Tuning a helical minibinder against a Hyphomonadaceae kinase-domain protein

The starting design is a 94-residue minibinder that lays two helices against its target, a phosphoribulokinase/uridine kinase domain-containing protein from Hyphomonadaceae. All structures and outcomes here come from computer prediction, with nothing measured at the bench.

Target: MTTETQNTDGGGIQALAARLSELQADREGLIAGLTGSVASGKTTLAGALADVLDDTLDVATVSTDGFLYPNSVLAERELTLRKGFPETYDHQALGEALRTLRTGEAAFPAYSHVIYDVDPALTRVIAQPDVLILEGLGFQPLSPPPRETHEPDLLIYLDASEDDLLAWFLERFVRLWNAAREDPSSFYANFLHMSEPELLEFAQSVWERINLANLRENIAPLKQRADIVLFKTRDHTITIAEDRLL

Starting binder: GDLSEEGEWNKKEKDIQLSYAEKVMKLHEDYQALNDFLEDLIEDDDDDLTDEEREERNAQLEKERDELYKEYQKENYELWKEFKRELREHRRSR

A model of the two together, with the target as the first chain:
Amino acid sequence: MTTETQNTDGGGIQALAARLSELQADREGLIAGLTGSVASGKTTLAGALADVLDDTLDVATVSTDGFLYPNSVLAERELTLRKGFPETYDHQALGEALRTLRTGEAAFPAYSHVIYDVDPALTRVIAQPDVLILEGLGFQPLSPPPRETHEPDLLIYLDASEDDLLAWFLERFVRLWNAAREDPSSFYANFLHMSEPELLEFAQSVWERINLANLRENIAPLKQRADIVLFKTRDHTITIAEDRLL
Amino acid sequence: GDLSEEGEWNKKEKDIQLSYAEKVMKLHEDYQALNDFLEDLIEDDDDDLTDEEREERNAQLEKERDELYKEYQKENYELWKEFKRELREHRRSR
Repeated sequence: MTTETQNTDGGGIQALAARLSELQADREGLIAGLTGSVASGKTTLAGALADVLDDTLDVATVSTDGFLYPNSVLAERELTLRKGFPETYDHQALGEALRTLRTGEAAFPAYSHVIYDVDPALTRVIAQPDVLILEGLGFQPLSPPPRETHEPDLLIYLDASEDDLLAWFLERFVRLWNAAREDPSSFYANFLHMSEPELLEFAQSVWERINLANLRENIAPLKQRADIVLFKTRDHTITIAEDRLL
Repeated sequence: GDLSEEGEWNKKEKDIQLSYAEKVMKLHEDYQALNDFLEDLIEDDDDDLTDEEREERNAQLEKERDELYKEYQKENYELWKEFKRELREHRRSR
């Protein structure tokens, strides 16, 4: 297996899935938040967790990106380059969706990677799954127990070293840039005038000024209040580094 | 934070890179939204049109979509040229 998460059966994902199943058993439904840096592989991990849990449970996965403010609002607030920072998410709408899900069906808006904006046509209606995996950025520190109905039941933090995160970010940037030669609609097609050294210099500036800044200022501080901390090594092996619910 | 002369020079170079990133992102987002709108219109089976009228309308819409793409490419290249000019001038100023 040659996916970015090929080492998922090394025990960490299976152990986390078992943990979520245990926590779900005492509830009418579990909302698990999953956060971490850009490039850490949150979306892939969420999918792998859902695949393991789907054998026995009703599982849904939702990205927080649907709760970004629309591009028009971000532009008006001068936040166009800050997608992923806390001020770019509609926290009230996210909280209302989670509260509504506790008693019925809730609508989860979605972000389109075709138009690069939130798109009402992609909204999903979700009805009280056994586990909702809510993955992405824009999480706030959770209240001390007992948690509010507008919050996740727990927060999982996917940790990795900054050096590994940068390496993965650059690898993905180059991969998408190379693929853009066959996809004129790709955002990365805009950089095909660059040489690869120019592209990497540009991508590293983006990482440092946007993604690393967000990581240090807003994302990494959530680790201290996360209920479960995972650690991902360079070879994509994921282990449970800390479980604060034991 | 406190900036040295070298730190201020490095910050300016990264500011040039980020300004370019912002302009490209906005250009791309605007293009994708307009292109998606035109493609939706082309896929629309308007019951008020004959098959011949619909075919003529779609031909005009396809022409507009092609023109939109050409303008987008032109603007992208102009952004690239300005970015390269700004970087070159900044690097000469060291």

The binder's first helix makes most of the contacts. Its early turns run past target R209, its middle sets Y20, A21, V24 and M25 against a hydrophobic patch formed by target L81, F187, F191 and F202, and its far end reaches the loop carrying target I115 and Y116. The second helix covers target N190, H193 and M194 and forms salt bridges with target E198 and E201. Each mutant is built on and compared with the parent, the best design so far.

L18P+E22L+H28R+E29I is predicted to bind far worse. In the parent, binder L18 and E22 touch target L81, binder H28 lies against target Y116 and F187, and binder E29 bonds with target N71 and K83. The mutant cannot be placed reliably, so its contacts are unknown. Proline in a helix is a natural suspect, but the mutations cannot be separated.

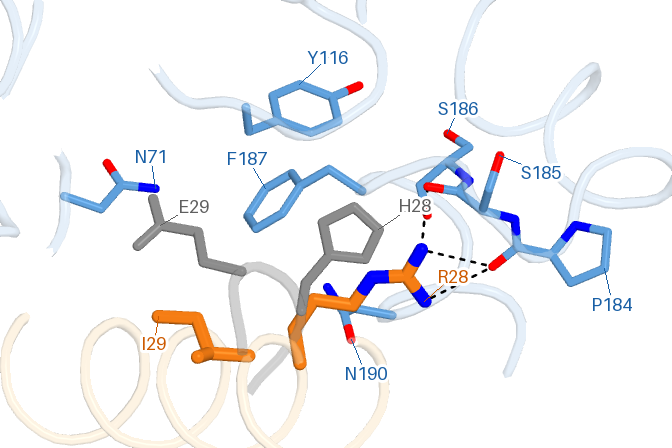
H28R and E29I near target N71, Y116 and F187, with old side chains in gray, new ones in orange and target residues in blue. Throughout, dashed lines are the polar contacts of just the one model drawn; the text follows the consensus of the predictions, so the two can differ.

W80L alone is predicted to impair binding severely. The binder's tryptophan covers target H193 and M194, while leucine reaches only H193. Binder Y77 also loses touch with that histidine, and a new hydrogen bond from binder N76 to target N190 does not compensate. The likely lesson is that this surface suits a broad, flat ring better than a branched aliphatic group.

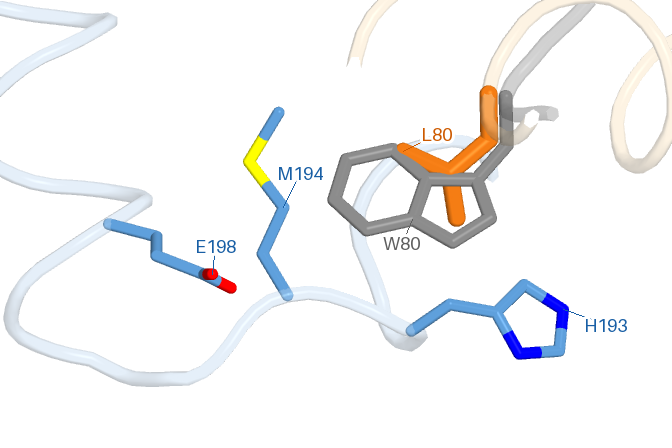
W80L beside target H193, M194 and E198.

For K14F+D15E+E29K+R91A, the predicted effect is strongly negative. All the replaced residues form salt bridges in the parent: binder K14 with target E208, D15 with target R209, E29 with target K83 and R91 with target E201. No trustworthy binding arrangement emerges for the mutant. Disturbing these pairs together, including putting a lysine opposite target K83, may be too much.

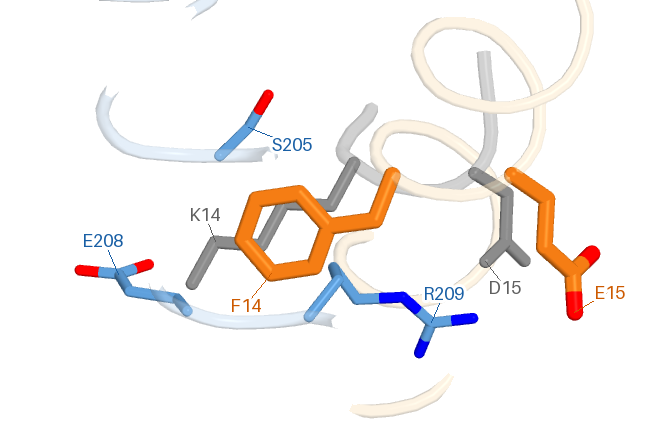
K14F and D15E with target S205, E208 and R209.

K14S is predicted to improve binding. The binder's lysine pairs with target E208 but also lies against the positively charged target R209. Serine gives up the salt bridge, stays against the arginine and hydrogen bonds to it. A small, neutral hydroxyl plausibly makes a better neighbor for R209 than another long cation. This mutant becomes the parent.

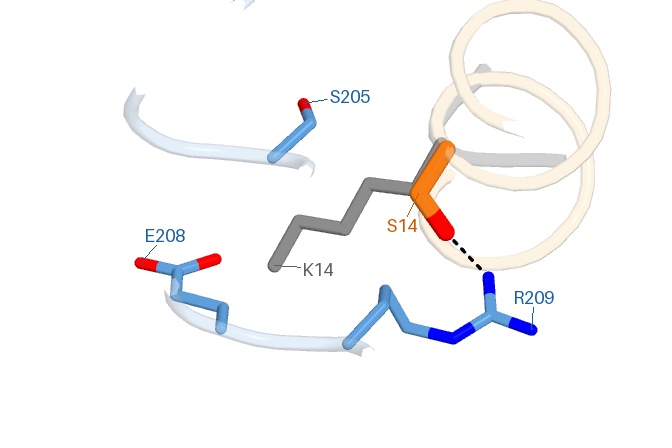
K14S next to target S205, E208 and R209.

Y20H+E29D+A33F+F83L leaves predicted binding about the same. Binder H20 keeps target F202 but loses the tyrosine's contacts with target F191 and M194. The shorter binder D29 still hydrogen bonds to target N71, without the salt bridge to K83. Binder positions 33 and 83 have little contact before or after. The lost interactions may be dispensable or offset elsewhere, and the parent stays.

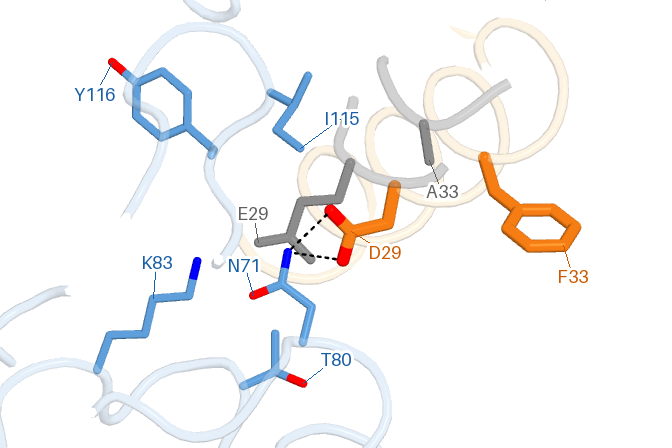
E29D and A33F with target N71, K83 and I115.

A21E+M25I+Q32M+R91K is predicted to bind much worse. Binder E21 gains a salt bridge with target R209, but it brings a charge against the hydrophobic target L81 and F202, and binder S14 loses its own bond to the arginine. Binder I25 keeps target F187 while trading T80 for L81. Binder M32 loses the glutamine's contacts with target I115 and Y116 and its hydrogen bond to the S185 backbone, and binder K91 fails to hold target E201. Burying a carboxylate could be costly, though it is only one candidate.

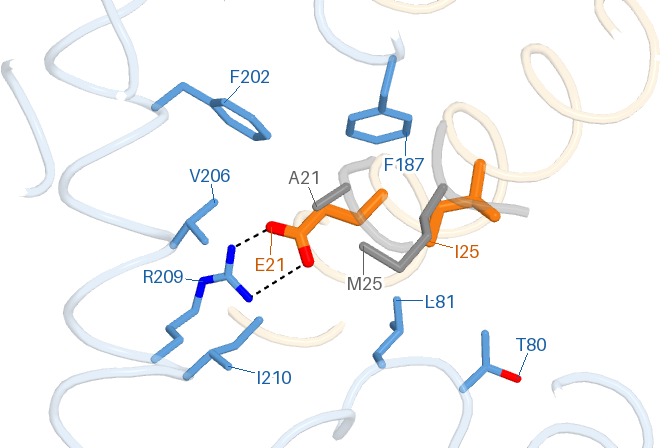
A21E and M25I among target L81, F187, F202 and R209.

With D15N+L18I+E22I+K26R, predicted binding is essentially unchanged. Binder N15 turns the salt bridge with target R209 into a hydrogen bond. Binder I18 keeps target V206 and R209, exchanging I210 for L81. Binder I22 stays on target L81 but leaves T80, to which binder R26 adds a hydrogen bond. These look like roughly even trades, and none is kept.

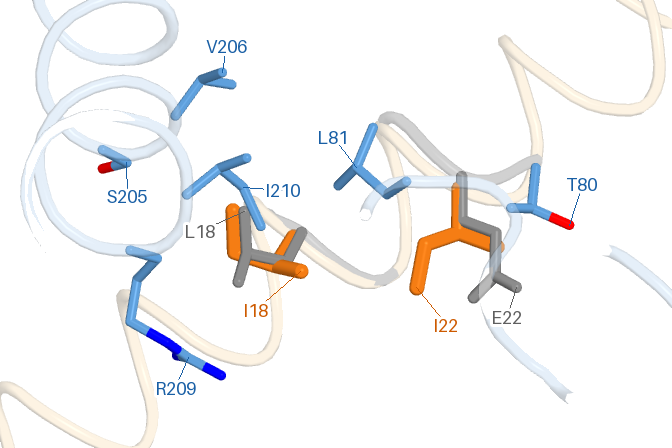
L18I and E22I with target T80, L81, V206 and R209.

Y20L+H28Y+Y72A+N76Q has a large negative predicted effect. Binder Y28 adds hydrogen bonds to the backbone of target V114 and S185, but binder L20 retains only target F202. Binder A72 loses the tyrosine's hydrogen bond to target N190, and binder Q76 bonds to N190 in place of H193. Since histidine at binder position 20 shed the same contacts in a neutral mutant, that loss alone is an unconvincing explanation. Removing the ring at binder position 20 or 72 may matter more.

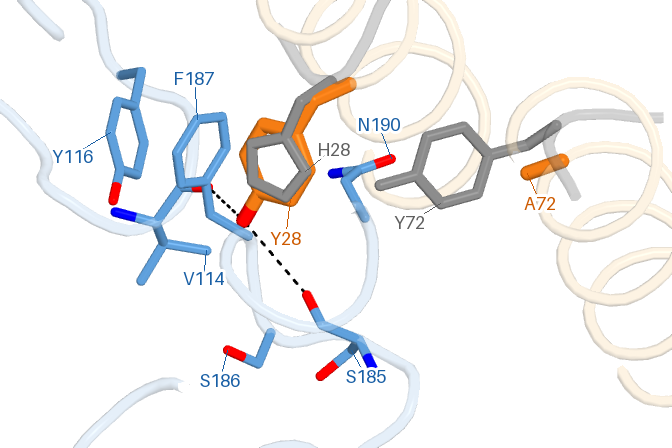
H28Y and Y72A with target V114, Y116, S185 and N190.

A21F makes no real difference to predicted binding. Where the binder's alanine touches only target F202, phenylalanine also reaches F187, F191, V206 and I210. Meanwhile binder L18, K26 and H28 lose contact with target I210, T80 and Y116, respectively. The ring seems to fit at some cost to its neighbors, and the parent keeps alanine.

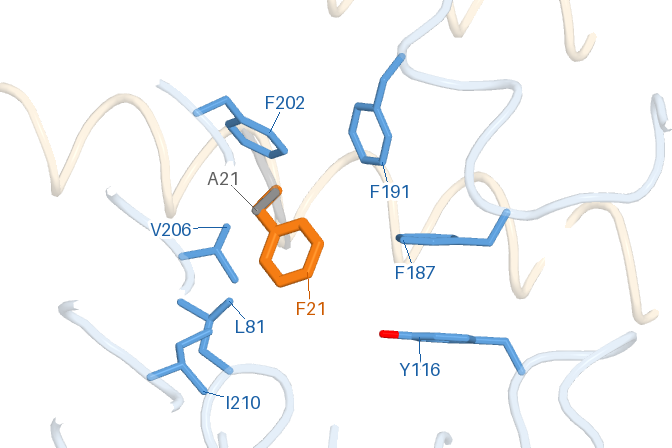
A21F among target F187, F191, F202, V206 and I210.

M25W+K26E+E29R+Y72Q is predicted to impair binding sharply. Binder W25 touches target T80 and F187 just as methionine does, but binder E26 lets go of T80. Binder R29 loses the glutamate's bonds to target N71 and K83, and binder Q72 only grazes target N190. Binder Q32 and D36 also come off target I115. The far end of the interface appears to loosen, perhaps partly because arginine is a poor partner for target K83.

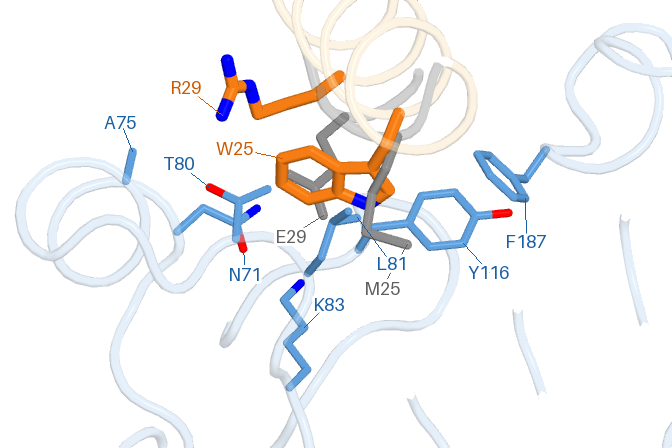
M25W and E29R near target N71, T80, K83 and F187.

K11R+L18I+N76S+W80F is predicted to bind better. Binder R11 now rests against target R209 despite their shared charge, something the flat ends of arginines can do. Binder I18 keeps target V206 and R209 but drops I210. Binder S76 hydrogen bonds to target N190 instead of H193. Binder F80 covers both target H193 and M194, whereas this parent's tryptophan reaches only H193. That fits the idea that position 80 suits a ring, although no single mutation can take the credit. All four pass into the new parent.

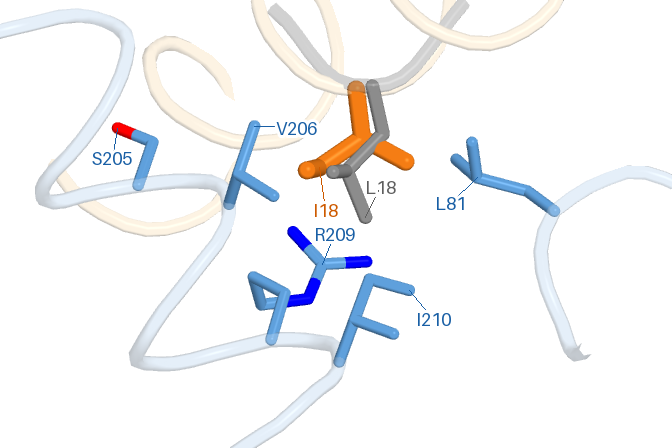
L18I beside target V206, R209 and I210.

The predicted effect of S14D+D36L+Y72H+R91F is negative. Binder D14 hydrogen bonds to target S205 instead of R209 and sits near the negatively charged target E208, while binder R11 loses its close contact with R209. Binder L36 adds target V114 to its contact with I115, and binder H72 preserves the bond to target N190. Binder F91 gives up the salt bridge with target E201. Repulsion at position 14 and the lost bridge are both plausible costs.

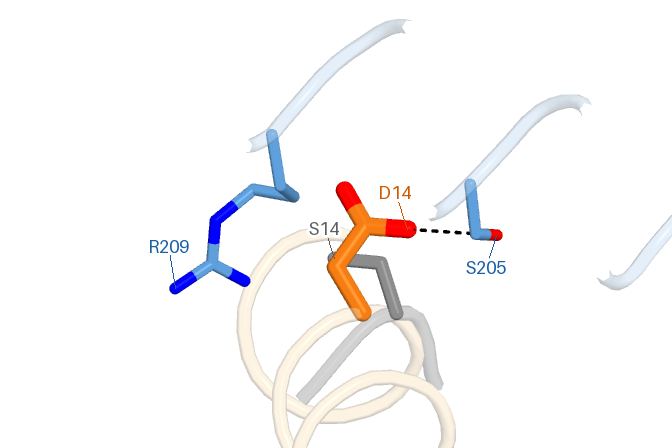
S14D with target S205 and R209.

Q17H is predicted to bind about as well as the parent. The binder's histidine keeps the glutamine's contacts with target F202 and S205, adds a hydrogen bond to S205 and touches target E201. Either polar side chain seems adequate here, and glutamine stays.

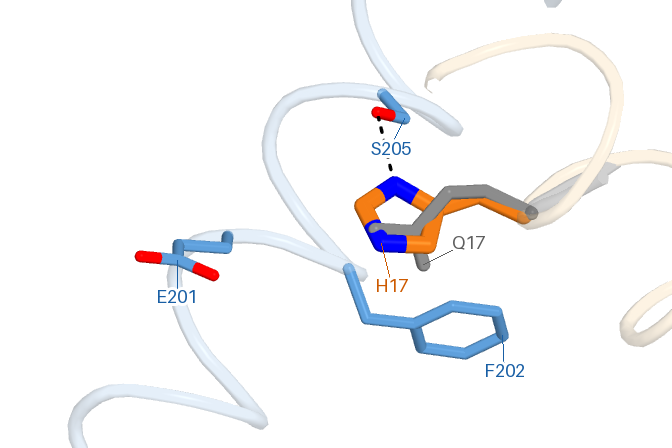
Q17H against target E201, F202 and S205.

A21F, now on the current parent, has a neutral predicted effect. The binder's alanine touches target L81 and F202, and phenylalanine extends this to F187, V206 and I210. With no neighboring contacts lost this time, the contacts do not explain why the extra hydrophobic surface brings no gain. Alanine is retained.

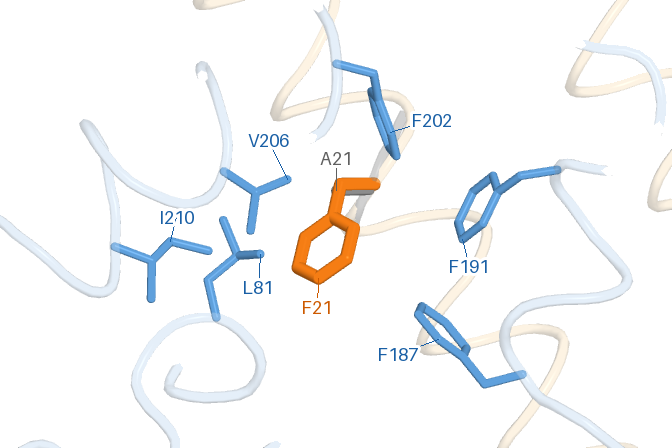
A21F with target L81, F187, F202, V206 and I210.

Q32V leaves predicted binding where it was. The binder's valine stays against target I115 but cannot make the glutamine's hydrogen bond to the target S185 backbone. Binder H28 picks up backbone hydrogen bonds to target S185 and F187, which may make up the difference. The parent is unchanged.

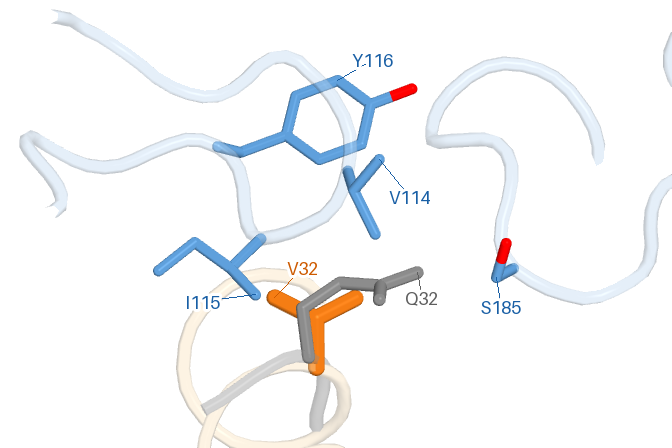
Q32V beside target I115, Y116 and S185.

E13K neither improves nor impairs predicted binding appreciably. The binder's glutamate sits near the similarly charged target E201, and lysine turns that repulsion into a salt bridge. However, binder R91 loses its own bridge to E201. The target glutamate apparently just changes partners, and the mutation is not kept.

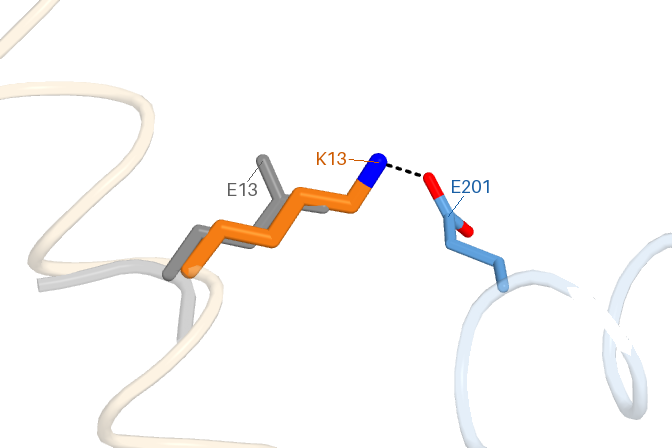
E13K with target E201.

The best design overall carries K11R+K14S+L18I+N76S+W80F. It is predicted to bind better than the starting design, with a confidently modelled interface.

Final binder: GDLSEEGEWNRKESDIQISYAEKVMKLHEDYQALNDFLEDLIEDDDDDLTDEEREERNAQLEKERDELYKEYQKESYELFKEFKRELREHRRSR

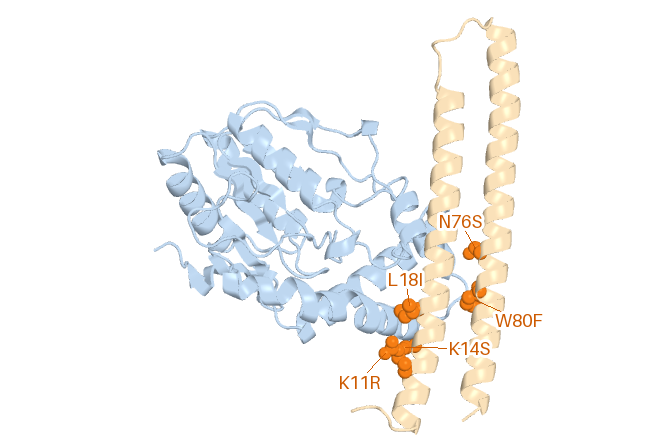
The whole final complex, with the target in pale blue, the binder in pale orange and the side chains that differ from the start as orange spheres.

For this target, the predictions favor a hydrophobic center on the first helix, with binder Y20, A21, V24 and M25 covering target L81, F187, F191 and F202. Extra bulk at position 21 fits but adds nothing. The clearest individual preferences are for a small, neutral hydrogen-bonding residue at binder position 14, beside target R209, and an aromatic ring at binder position 80, over target H193 and M194. Binder R11, D15 and I18 complete the surroundings of R209, and binder Y72 and S76 supply hydrogen bonds to target N190. Binder positions 13, 17 and 32 tolerate the substitutions tried.

The predictions argue most directly against leucine at binder position 80. More tentatively, because these appear only in combinations, they disfavor proline at 18, a buried charge at 21, a positive residue at 29 facing target K83, an acid at 14, loss of the ring at 72 and replacement of the arginine at 91. An added contact is best judged together with whatever it displaces.